# Tuning an antibody against RcsF

The starting design is an antibody Fv that sits against a short helix, a loop and neighbouring strands of RcsF from *Pseudidiomarina sediminum*.

Target: MRLWLAALVALGSLAGCATVPESIPAGELERASQVEFIQPYELSRTDVSFTHLGTVYGASCQSPLASEKASQQVAMIRLKLATLEQQGNRVVFKRCEQNGEGSCSSGWRCEGEAYQMNPLR

Starting design: VH: EVQLQQSGPELVKPGASVKMSCKASGYTSTLYIVNWVKQSHGKSLEWIGRIIPILDDIFYNQKFKGKATLTVDKSSRTAHMELRSLTSADSALYFCVRLDNSRKNARIYWGQGTTVTVSS VL: DILLTQSPAILSVSPGERVSFSCRASQSIKKYLHWYQQRTNGSPRLVIKYSSRLESGIPSRFSGSGSGTDFTLSINSVESEDIADYYCQQDKGELWTFGGGTKLEIK

The predicted pose of the binder on its target:
Amino acid sequence: MRLWLAALVALGSLAGCATVPESIPAGELERASQVEFIQPYELSRTDVSFTHLGTVYGASCQSPLASEKASQQVAMIRLKLATLEQQGNRVVFKRCEQNGEGSCSSGWRCEGEAYQMNPLR
Amino acid sequence: EVQLQQSGPELVKPGASVKMSCKASGYTSTLYIVNWVKQSHGKSLEWIGRIIPILDDIFYNQKFKGKATLTVDKSSRTAHMELRSLTSADSALYFCVRLDNSRKNARIYWGQGTTVTVSS
Amino acid sequence: DILLTQSPAILSVSPGERVSFSCRASQSIKKYLHWYQQRTNGSPRLVIKYSSRLESGIPSRFSGSGSGTDFTLSINSVESEDIADYYCQQDKGELWTFGGGTKLEIK
């Protein structure tokens, strides 16, 4: 049930290898893959329609007693999951900050704008 | 459906600034993009930049950085463009172009244009 | 920057003739090419989007084709109301660029 290493290897971006991210279950990784990040200019397309669903957040939090540090990659995956929970399939990434929840000993918080993109008939 | 009304013609002196407006009326959408386009006398169209209000995202053509400033008043759905340090090269017809991308429609609308004449 | 080159500068045809407008991009823009009509003293009006998609309200005598770098706008039977300047425009990425335009005249 621990796939965090496989997910981190697939993302290929763990700078600072001393940081140990939280595990993300394989089922949640598959769900997150239904959401794509897009650039702001892509909202100008007129061959599809967009519905704005609102601001979404994803976080990674190291509990005070946990040895695993918060991960930006986990926070970005959770940003996609939050988008999916809003019935979205696209998210415009805004920012990630290493400035987590108040009770976290380390934390990451990512912000984006969620959309549902549909083909025009 | 959406209609764009741009502010009237401007006759201004070199070195001055001008601020023009583009007001949308009709169908309400929170997802829209406003572009600005310059048309010089007998010349092709030049893209100035765009603003995406919901994202607070502004992007300028490099040629117009420092010349143009784009803003939007979200409550009145009025976009503005300010041109500064005007010269005769800035004399042109300026269009606002609104892209409304909503669940039902993805439409592009052009304003009637604002003429700027810079005279000595 | 992606350069769009339109040719010819002027097309002069008789009513009812078929006419074609050319637009060439300096690099591939896939199908992110749009065609505009601008009548004298008017605003540009979208005619064709994404190379070949006819915009709502545009007569079916207008058609578009092409992908990559070479694009064509066609009018299969020109009418007097089609007298205008025609521009191609691309938006493959962040930047918009426009072609220099082709003027359509009726003999």
């Amino acid at each position: 049930m621990r796939l965090w290493l496989a997910a981190l290897v697939a993302l290929g971006s763990l700078a600072g290898c001393a940081t140990v991210p939280e595990s993300i279950p394989a089922g949640e990784l598959e769900r997150a893959s239904q959401v794509e990040f897009i650039q702001p200019y892509e909202l100008s397309r007129t061959d599809v329609s967009f519905t704005h669903l609102g601001t979404v957040y994803g976080a990674s939090c190291q509990s005070p007693l946990a040895s695993e540090k918060a991960s930006q990659q986990v926070a970005m995956i959770r940003l996609k999951l939050a988008t999916l929970e809003q019935q979205g399939n696209r998210v415009v990434f805004k920012r990630c900050e290493q400035n987590g929840e108040g009770s976290c000993s380390s934390g990451w918080r990512c912000e984006g704008e969620a959309y549902q993109m549909n083909p025009l008939r | 459906e959406v209609q764009l009304q741009q502010s009237g013609p401007e006759l201004v002196k070199p070195g001055a600034s001008v601020k023009m407006s583009c007001k949308a009326s009709g169908y309400t959408s929170t997802l829209y993009i406003v572009n600005w386009v310059k048309q010089s006398h007998g010349k092709s169209l030049e893209w100035i930049g765009r603003i995406i209000p919901i994202l607070d995202d502004i992007f300028y053509n490099q040629k117009f950085k420092g010349k143009a400033t784009l803003t939007v008043d979200k409550s009145s759905r009025t976009a503005h463009m300010e041109l500064r340090s005007l010269t005769s090269a800035d004399s042109a017809l300026y269009f606002c172009v609104r892209l409304d991308n909503s669940r039902k429609n993805a439409r592009i609308y052009w304003g009637q244009g604002t003429t700027v004449t810079v005279s000595s | 920057d992606i350069l769009l080159t339109q040719s010819p500068a002027i097309l002069s045809v008789s009513p009812g003739e078929r006419v074609s407008f050319s637009c060439r991009a300096s690099q591939s823009i896939k199908k992110y090419l749009h065609w505009y009509q601008q009548r004298t003293n008017g605003s540009p009006r979208l005619v064709i989007k994404y190379s070949s998609r006819l915009e709502s309200g545009i007569p079916s005598r207008f058609s578009g084709s092409g992908s990559g770098t070479d694009f064509t706008l066609s009018i299969n039977s020109v009418e007097s109301e089609d007298i205008a300047d025609y521009y191609c425009q691309q938006d493959k990425g962040e930047l918009w660029t426009f072609g220099g335009g082709t003027k359509l005249e009726i003999k």

Heavy-chain CDR-H2 covers the target's Pro40 and Leu43, CDR-H3 hydrogen-bonds along the stretch from Leu43 to Phe50, and the light chain meets Tyr41, Thr46 and Asp47. Numbering is sequential along each chain, and residues without a chain label belong to the target.

All structures and binding outcomes here are computed, not measured. Each trial mutates the reference, meaning the best design so far, and only improvements are carried forward.

## Trial 1

The mutations are heavy-chain isoleucine 33 to asparagine, isoleucine 54 to leucine and leucine 55 to tyrosine, plus light-chain tyrosine 50 to lysine. The original residues touch Pro40, Leu43, Thr46, Asp47, His52, Val92 and Glu113. What happens to binding?

Predicted binding is severely impaired. No reliable pose emerges, so contacts cannot explain the loss.

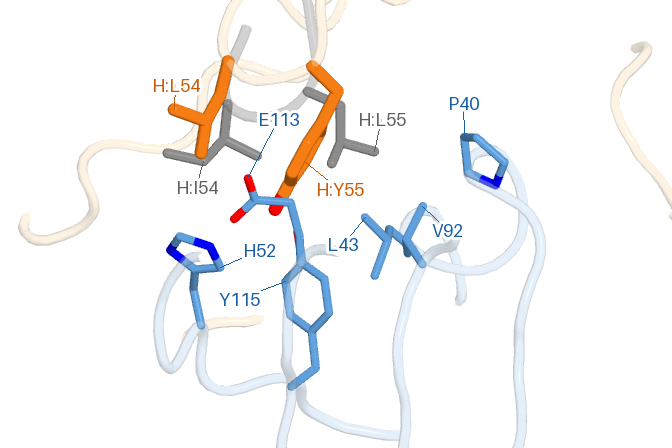
Heavy-chain leucine 55 to tyrosine and isoleucine 54 to leucine, overlaid on the earlier pose, with old side chains gray, new ones orange and target residues, including Leu43 and His52, blue. Each close-up shows one of several predicted models, with close polar atoms joined by dashes; the text goes by what most predictions agree on, which may be fewer bonds.

## Trial 2

This trial changes heavy-chain arginine 50 to lysine, isoleucine 54 to threonine and arginine 103 to tyrosine, plus light-chain lysine 49 to arginine. The originals mainly contact His52, Ser49 and Thr46. Is affinity gained?

No, predicted affinity falls. New hydrogen bonds reach Ser44, Tyr115 and Thr46, while heavy-chain Asp57 trades Pro40 for a salt bridge with Lys94. These polar contacts may not repay the cost of shedding water.

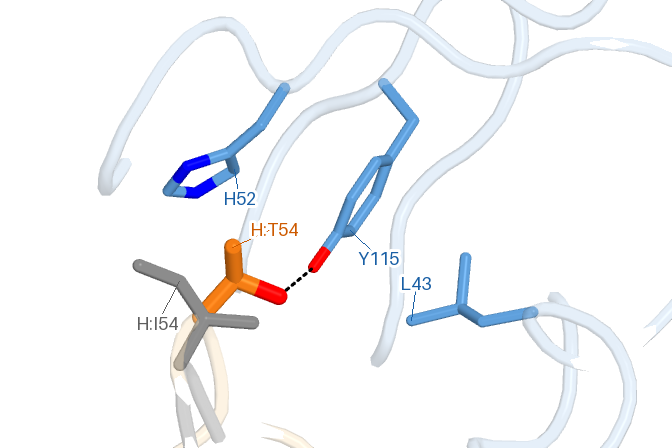
Heavy-chain isoleucine 54 to threonine, beside His52 and Tyr115.

## Trial 3

Here we change heavy-chain isoleucine 33 to phenylalanine, isoleucine 54 to leucine and leucine 99 to isoleucine, plus light-chain glycine 93 to leucine. The originals rest against Leu43, His52, Ser44 and Thr46 and graze Tyr41. Does this impair binding?

Yes, in the prediction it does. Heavy-chain Phe33 adds contact with Ser44, but heavy-chain Leu54 loses His52 and heavy-chain Leu31 leaves Phe50 and Tyr115, suggesting a poorer hydrophobic fit.

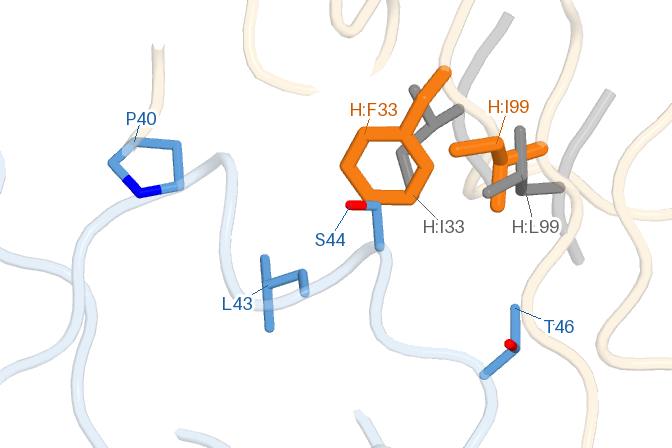
Heavy-chain isoleucine 33 to phenylalanine and leucine 99 to isoleucine, near Leu43 and Ser44.

## Trial 4

The changes are heavy-chain arginine 50 to methionine and arginine 103 to leucine, plus light-chain arginine 53 to histidine and glycine 93 to asparagine. Heavy-chain Arg103 bonds to Ser49 through its backbone, while the others only brush the target. Is this an improvement or a regression?

It is a large predicted regression. The complex cannot be placed confidently, leaving the cause unclear.

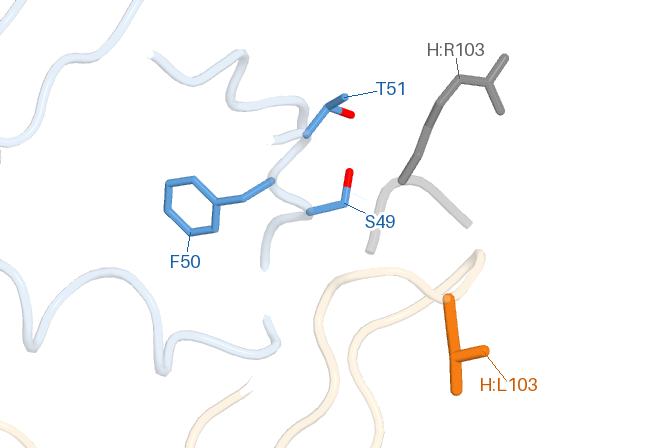
Heavy-chain arginine 103 to leucine, overlaid on the earlier pose near Ser49, Phe50 and Thr51.

## Trial 5

Light-chain glycine 93 to serine alters a residue that grazes Tyr41. Does it strengthen or weaken the complex?

It weakens the modelled complex. The light-chain Lys92 backbone gains a bond to Tyr41, but heavy-chain Leu55 loses Leu43 and Val92, perhaps because the binder shifts.

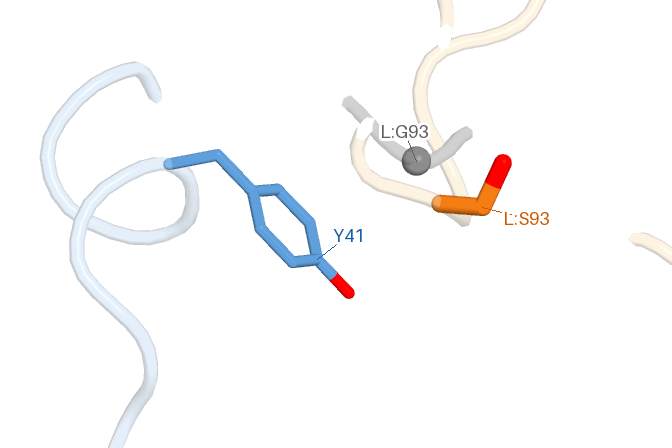
Light-chain glycine 93 to serine, beside Tyr41.

## Trial 6

Heavy-chain alanine 106 to serine adds a hydroxyl to a residue resting on Thr46. Does the variant bind more tightly or more loosely?

Neither: it is predicted to bind about as well, so the alanine stays. Serine keeps the contact and bonds to the Val48 backbone, possibly just replacing a bond to water.

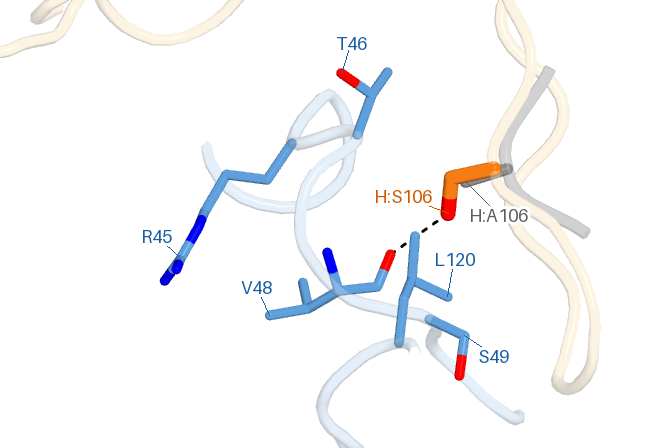
Heavy-chain alanine 106 to serine, near Thr46 and Val48.

## Trial 7

This trial combines heavy-chain leucine 99 to isoleucine and lysine 104 to histidine with light-chain glycine 93 to asparagine and tryptophan 96 to arginine. Only the leucine has firm contacts, with Ser44 and Thr46. How does binding respond?

Predicted binding improves, and all four mutations enter the reference. Heavy-chain Ile99 keeps Ser44, light-chain Arg96 hydrogen-bonds to it, and heavy-chain Ile108 picks up Thr46. These contacts may help, though no single mutation can be credited.

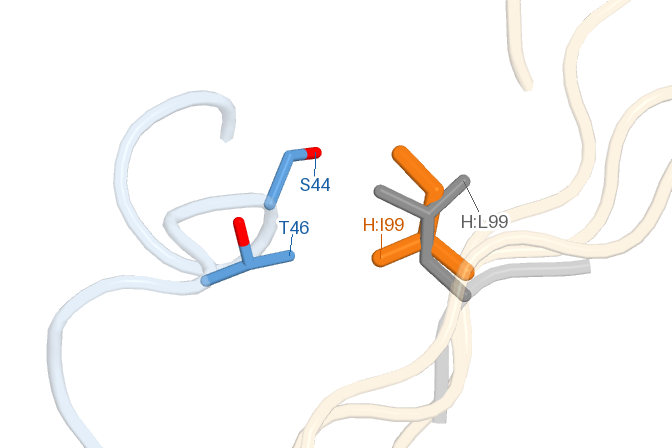
Heavy-chain leucine 99 to isoleucine, beside Ser44 and Thr46.

## Trial 8

The mutations, all heavy-chain, are isoleucine 33 to threonine, leucine 55 to histidine, asparagine 101 to glutamate and serine 102 to threonine. The first two originals cover the Leu43 patch, the asparagine bonds to the Leu43 and Arg45 backbones, and the serine skims Ser49 and Phe50. Do these changes raise affinity?

No, computed affinity drops. Bonds form to Ser44, Tyr115 and Phe50, but both asparagine bonds disappear. Charged glutamate cannot donate to backbone carbonyls, which may contribute.

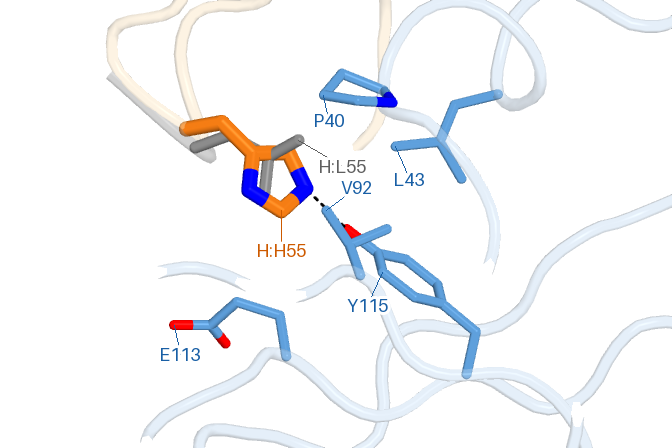
Heavy-chain leucine 55 to histidine, near Val92, Glu113 and Tyr115.

## Trial 9

Next come heavy-chain isoleucine 33 to tyrosine, isoleucine 54 to threonine and leucine 55 to phenylalanine, plus light-chain arginine 53 to valine. The heavy-chain originals cover Leu43, His52 and their surroundings, while the arginine brushes Asp47. Does binding suffer?

Yes, predicted binding suffers greatly. Two added rings might crowd the interface, but without a dependable pose that remains a guess.

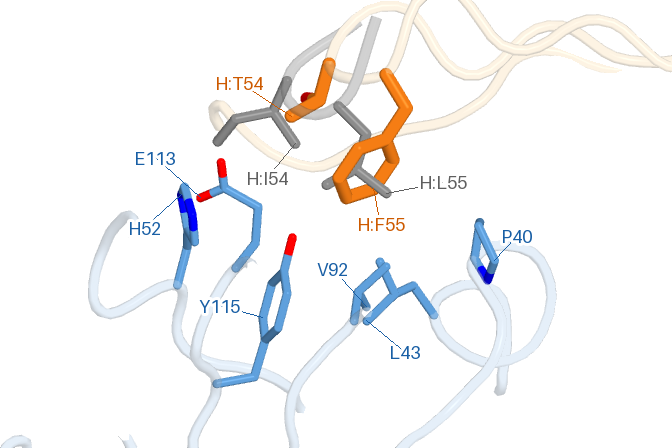
Heavy-chain leucine 55 to phenylalanine and isoleucine 54 to threonine, with Pro40, Leu43 and His52.

## Trial 10

Light-chain tyrosine 50 to aspartate replaces a side chain that lies against Thr46 and Asp47 and bonds to the Thr46 backbone. Is this a step forward or back?

Neither: it is predicted to perform on par and is not kept. Aspartate retains both contacts and bonds to Thr46, perhaps offsetting repulsion from Asp47.

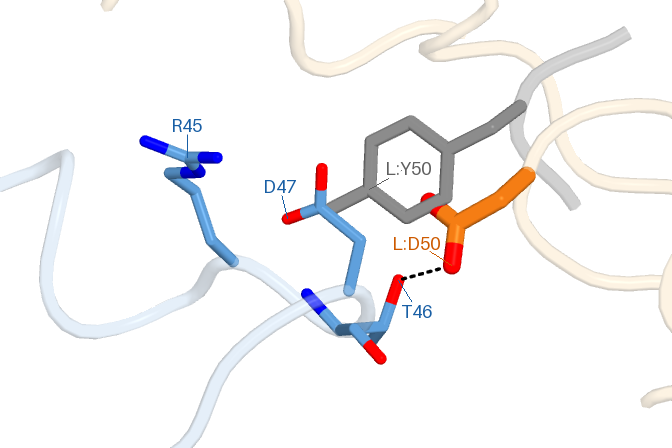
Light-chain tyrosine 50 to aspartate, beside Thr46 and Asp47.

## Trial 11

Heavy-chain asparagine 105 to arginine changes a residue with no lasting target contact. Is the complex stronger or weaker?

It is predicted to be stronger and becomes the reference. Arginine only grazes Leu120, while heavy-chain Asn101 swaps a backbone partner, Leu43 for Val48, and light-chain Tyr50 bonds to Asp47. Other contacts are lost, and the benefit may be indirect.

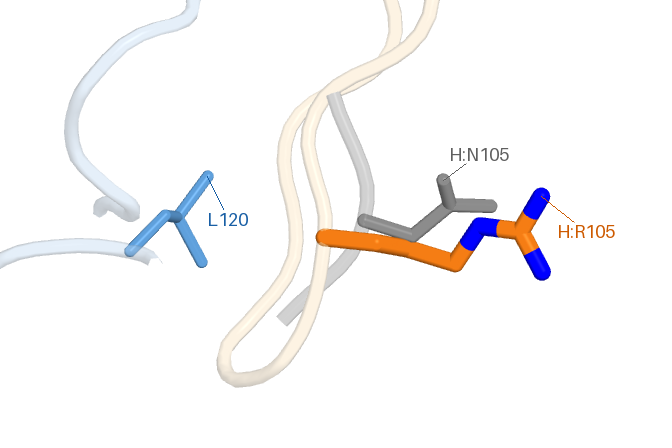
Heavy-chain asparagine 105 to arginine, near Leu120.

## Trial 12

Heavy-chain isoleucine 52 to leucine reshapes a side chain resting on Pro40. Is binding tighter or looser?

It is looser in the prediction. The new leucine also reaches Leu43, but heavy-chain Leu55 loses that contact, suggesting competition for space.

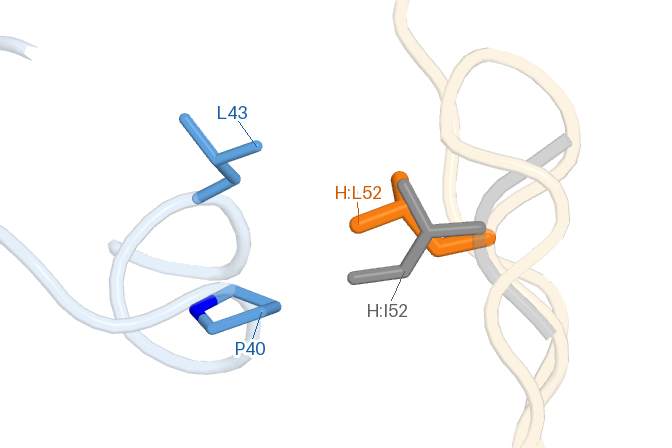
Heavy-chain isoleucine 52 to leucine, beside Pro40 and Leu43.

## Trial 13

Light-chain tyrosine 50 to leucine replaces a residue now hydrogen-bonded to Asp47 and the Thr46 backbone. What is the effect on binding?

Predicted binding is impaired. Leucine still touches Asp47 but makes neither bond. Since aspartate is tolerated in an earlier reference, polarity probably matters more here than the ring.

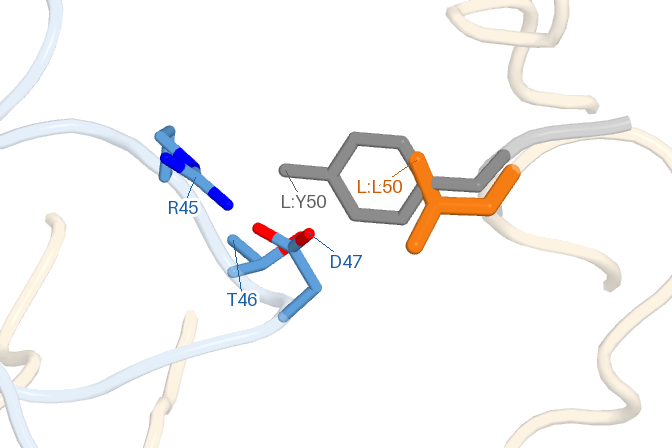
Light-chain tyrosine 50 to leucine, beside Thr46 and Asp47.

## Trial 14

Heavy-chain isoleucine 33 to leucine moves a branch point next to Leu43. Does affinity rise?

No, predicted affinity declines. Leucine keeps Leu43 and adds Ser44, so the contacts do not explain the loss.

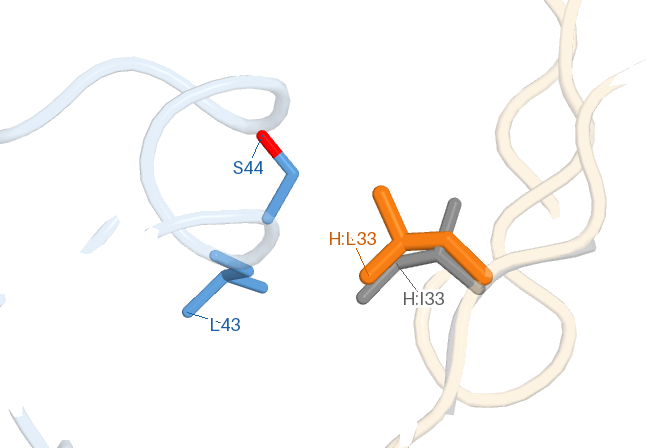
Heavy-chain isoleucine 33 to leucine, beside Leu43 and Ser44.

## Trial 15

This trial pairs heavy-chain asparagine 101 to histidine with heavy-chain arginine 107 to lysine. The asparagine bonds to the Arg45, Val48 and Phe50 backbones, while the arginine has no stable contact. Does the pair impair binding?

No, it improves predicted binding, and both mutations are kept. Heavy-chain His101 bonds to the Leu43, Arg45 and Phe50 backbones. Heavy-chain His104 takes over the Ser49 bond and engages Asn118 and Pro119. The loop probably settles differently, and either mutation could contribute, although the lysine also lacks a stable contact.

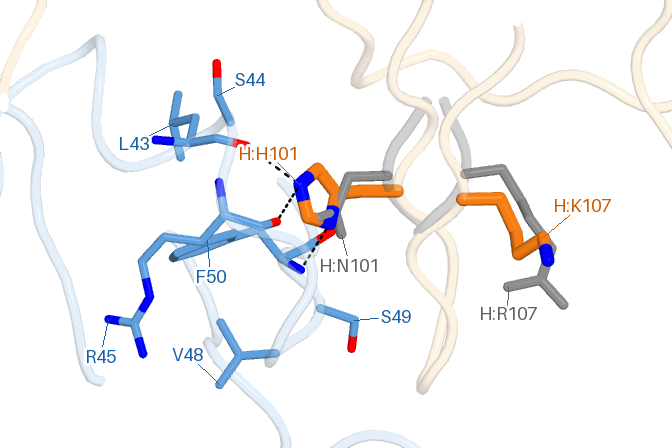
Heavy-chain asparagine 101 to histidine and arginine 107 to lysine, with Leu43, Arg45 and Phe50.

## Trial 16

Heavy-chain arginine 103 to tyrosine and light-chain arginine 53 to tyrosine replace residues that skim Ser49, Thr51 and Asp47. Is this an improvement or a regression?

Neither: predicted binding is comparable, and the reference stands. Both tyrosines make little or no contact, which likely explains the tolerance.

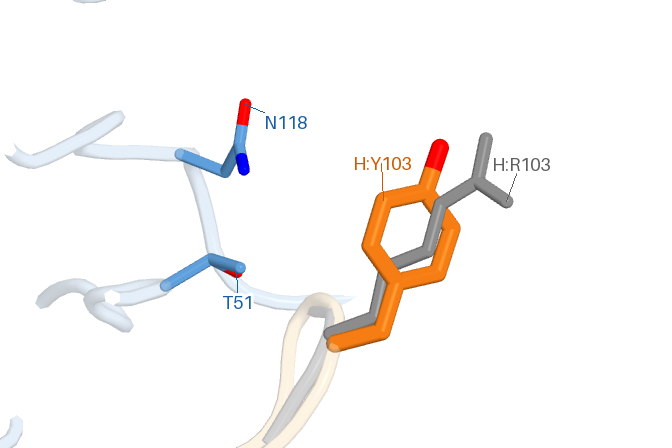
Heavy-chain arginine 103 to tyrosine, near Thr51 and Asn118.

## Trial 17

The mutations are heavy-chain arginine 103 to threonine and histidine 104 to glutamate, plus light-chain glutamate 94 to methionine and arginine 96 to glutamine. The histidine holds Ser49, Asn118, Pro119 and Arg121, light-chain Glu94 rests on Tyr41, and both arginines touch only lightly. Does the complex strengthen or weaken?

The modelled complex weakens. Methionine keeps Tyr41, but heavy-chain Glu104 merely brushes Ser49 and Leu120. Losing the histidine's contacts is a plausible cause, though it is not tested alone.

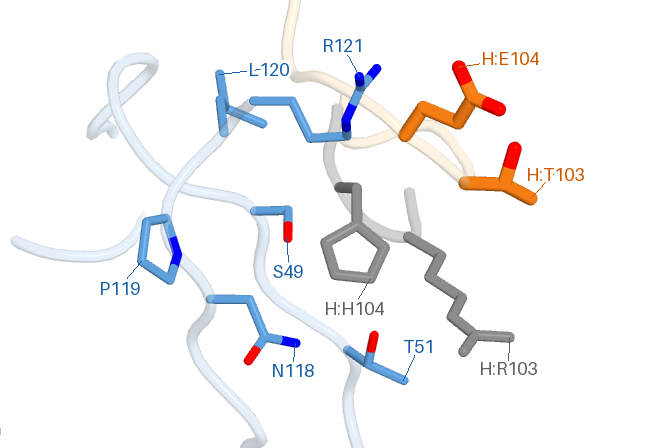
Heavy-chain histidine 104 to glutamate and arginine 103 to threonine, near Ser49 and Asn118 through Arg121.

## What this target wants

The best design comes from trial 15, with a confidently modelled interface and far better predicted binding than the start. It carries heavy-chain Ile99, His101, His104, Arg105 and Lys107, plus light-chain Asn93 and Arg96.

Final design: VH: EVQLQQSGPELVKPGASVKMSCKASGYTSTLYIVNWVKQSHGKSLEWIGRIIPILDDIFYNQKFKGKATLTVDKSSRTAHMELRSLTSADSALYFCVRIDHSRHRAKIYWGQGTTVTVSS VL: DILLTQSPAILSVSPGERVSFSCRASQSIKKYLHWYQQRTNGSPRLVIKYSSRLESGIPSRFSGSGSGTDFTLSINSVESEDIADYYCQQDKNELRTFGGGTKLEIK

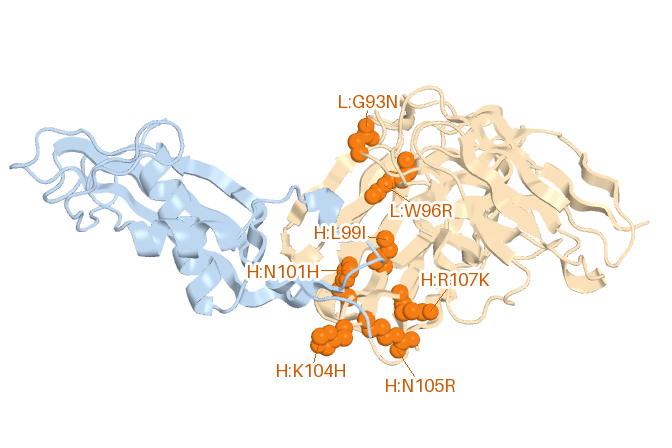
The final complex, with the target pale blue, the binder pale orange and mutated side chains as orange spheres.

The predictions favor aliphatic side chains over the surface around Pro40, Leu43, Phe50 and His52, supplied by heavy-chain Leu31, Ile33, Ile52, Ile54 and Leu55. Shape appears to matter, since even isoleucine to leucine at heavy-chain 33 or 52 loses ground.

They also favor hydrogen bonds to the target's exposed backbone. Heavy-chain His101 serves the stretch from Leu43 to Phe50, heavy-chain His104 reaches the C-terminal tail, and light-chain Lys49 and Tyr50 hold Thr46.

The predictions argue against a purely hydrophobic residue at light-chain 50. On the weaker evidence of combined mutations, they also disfavor aromatic or polar replacements at heavy-chain 33 and 55, and glutamate at heavy-chain 101 or 104.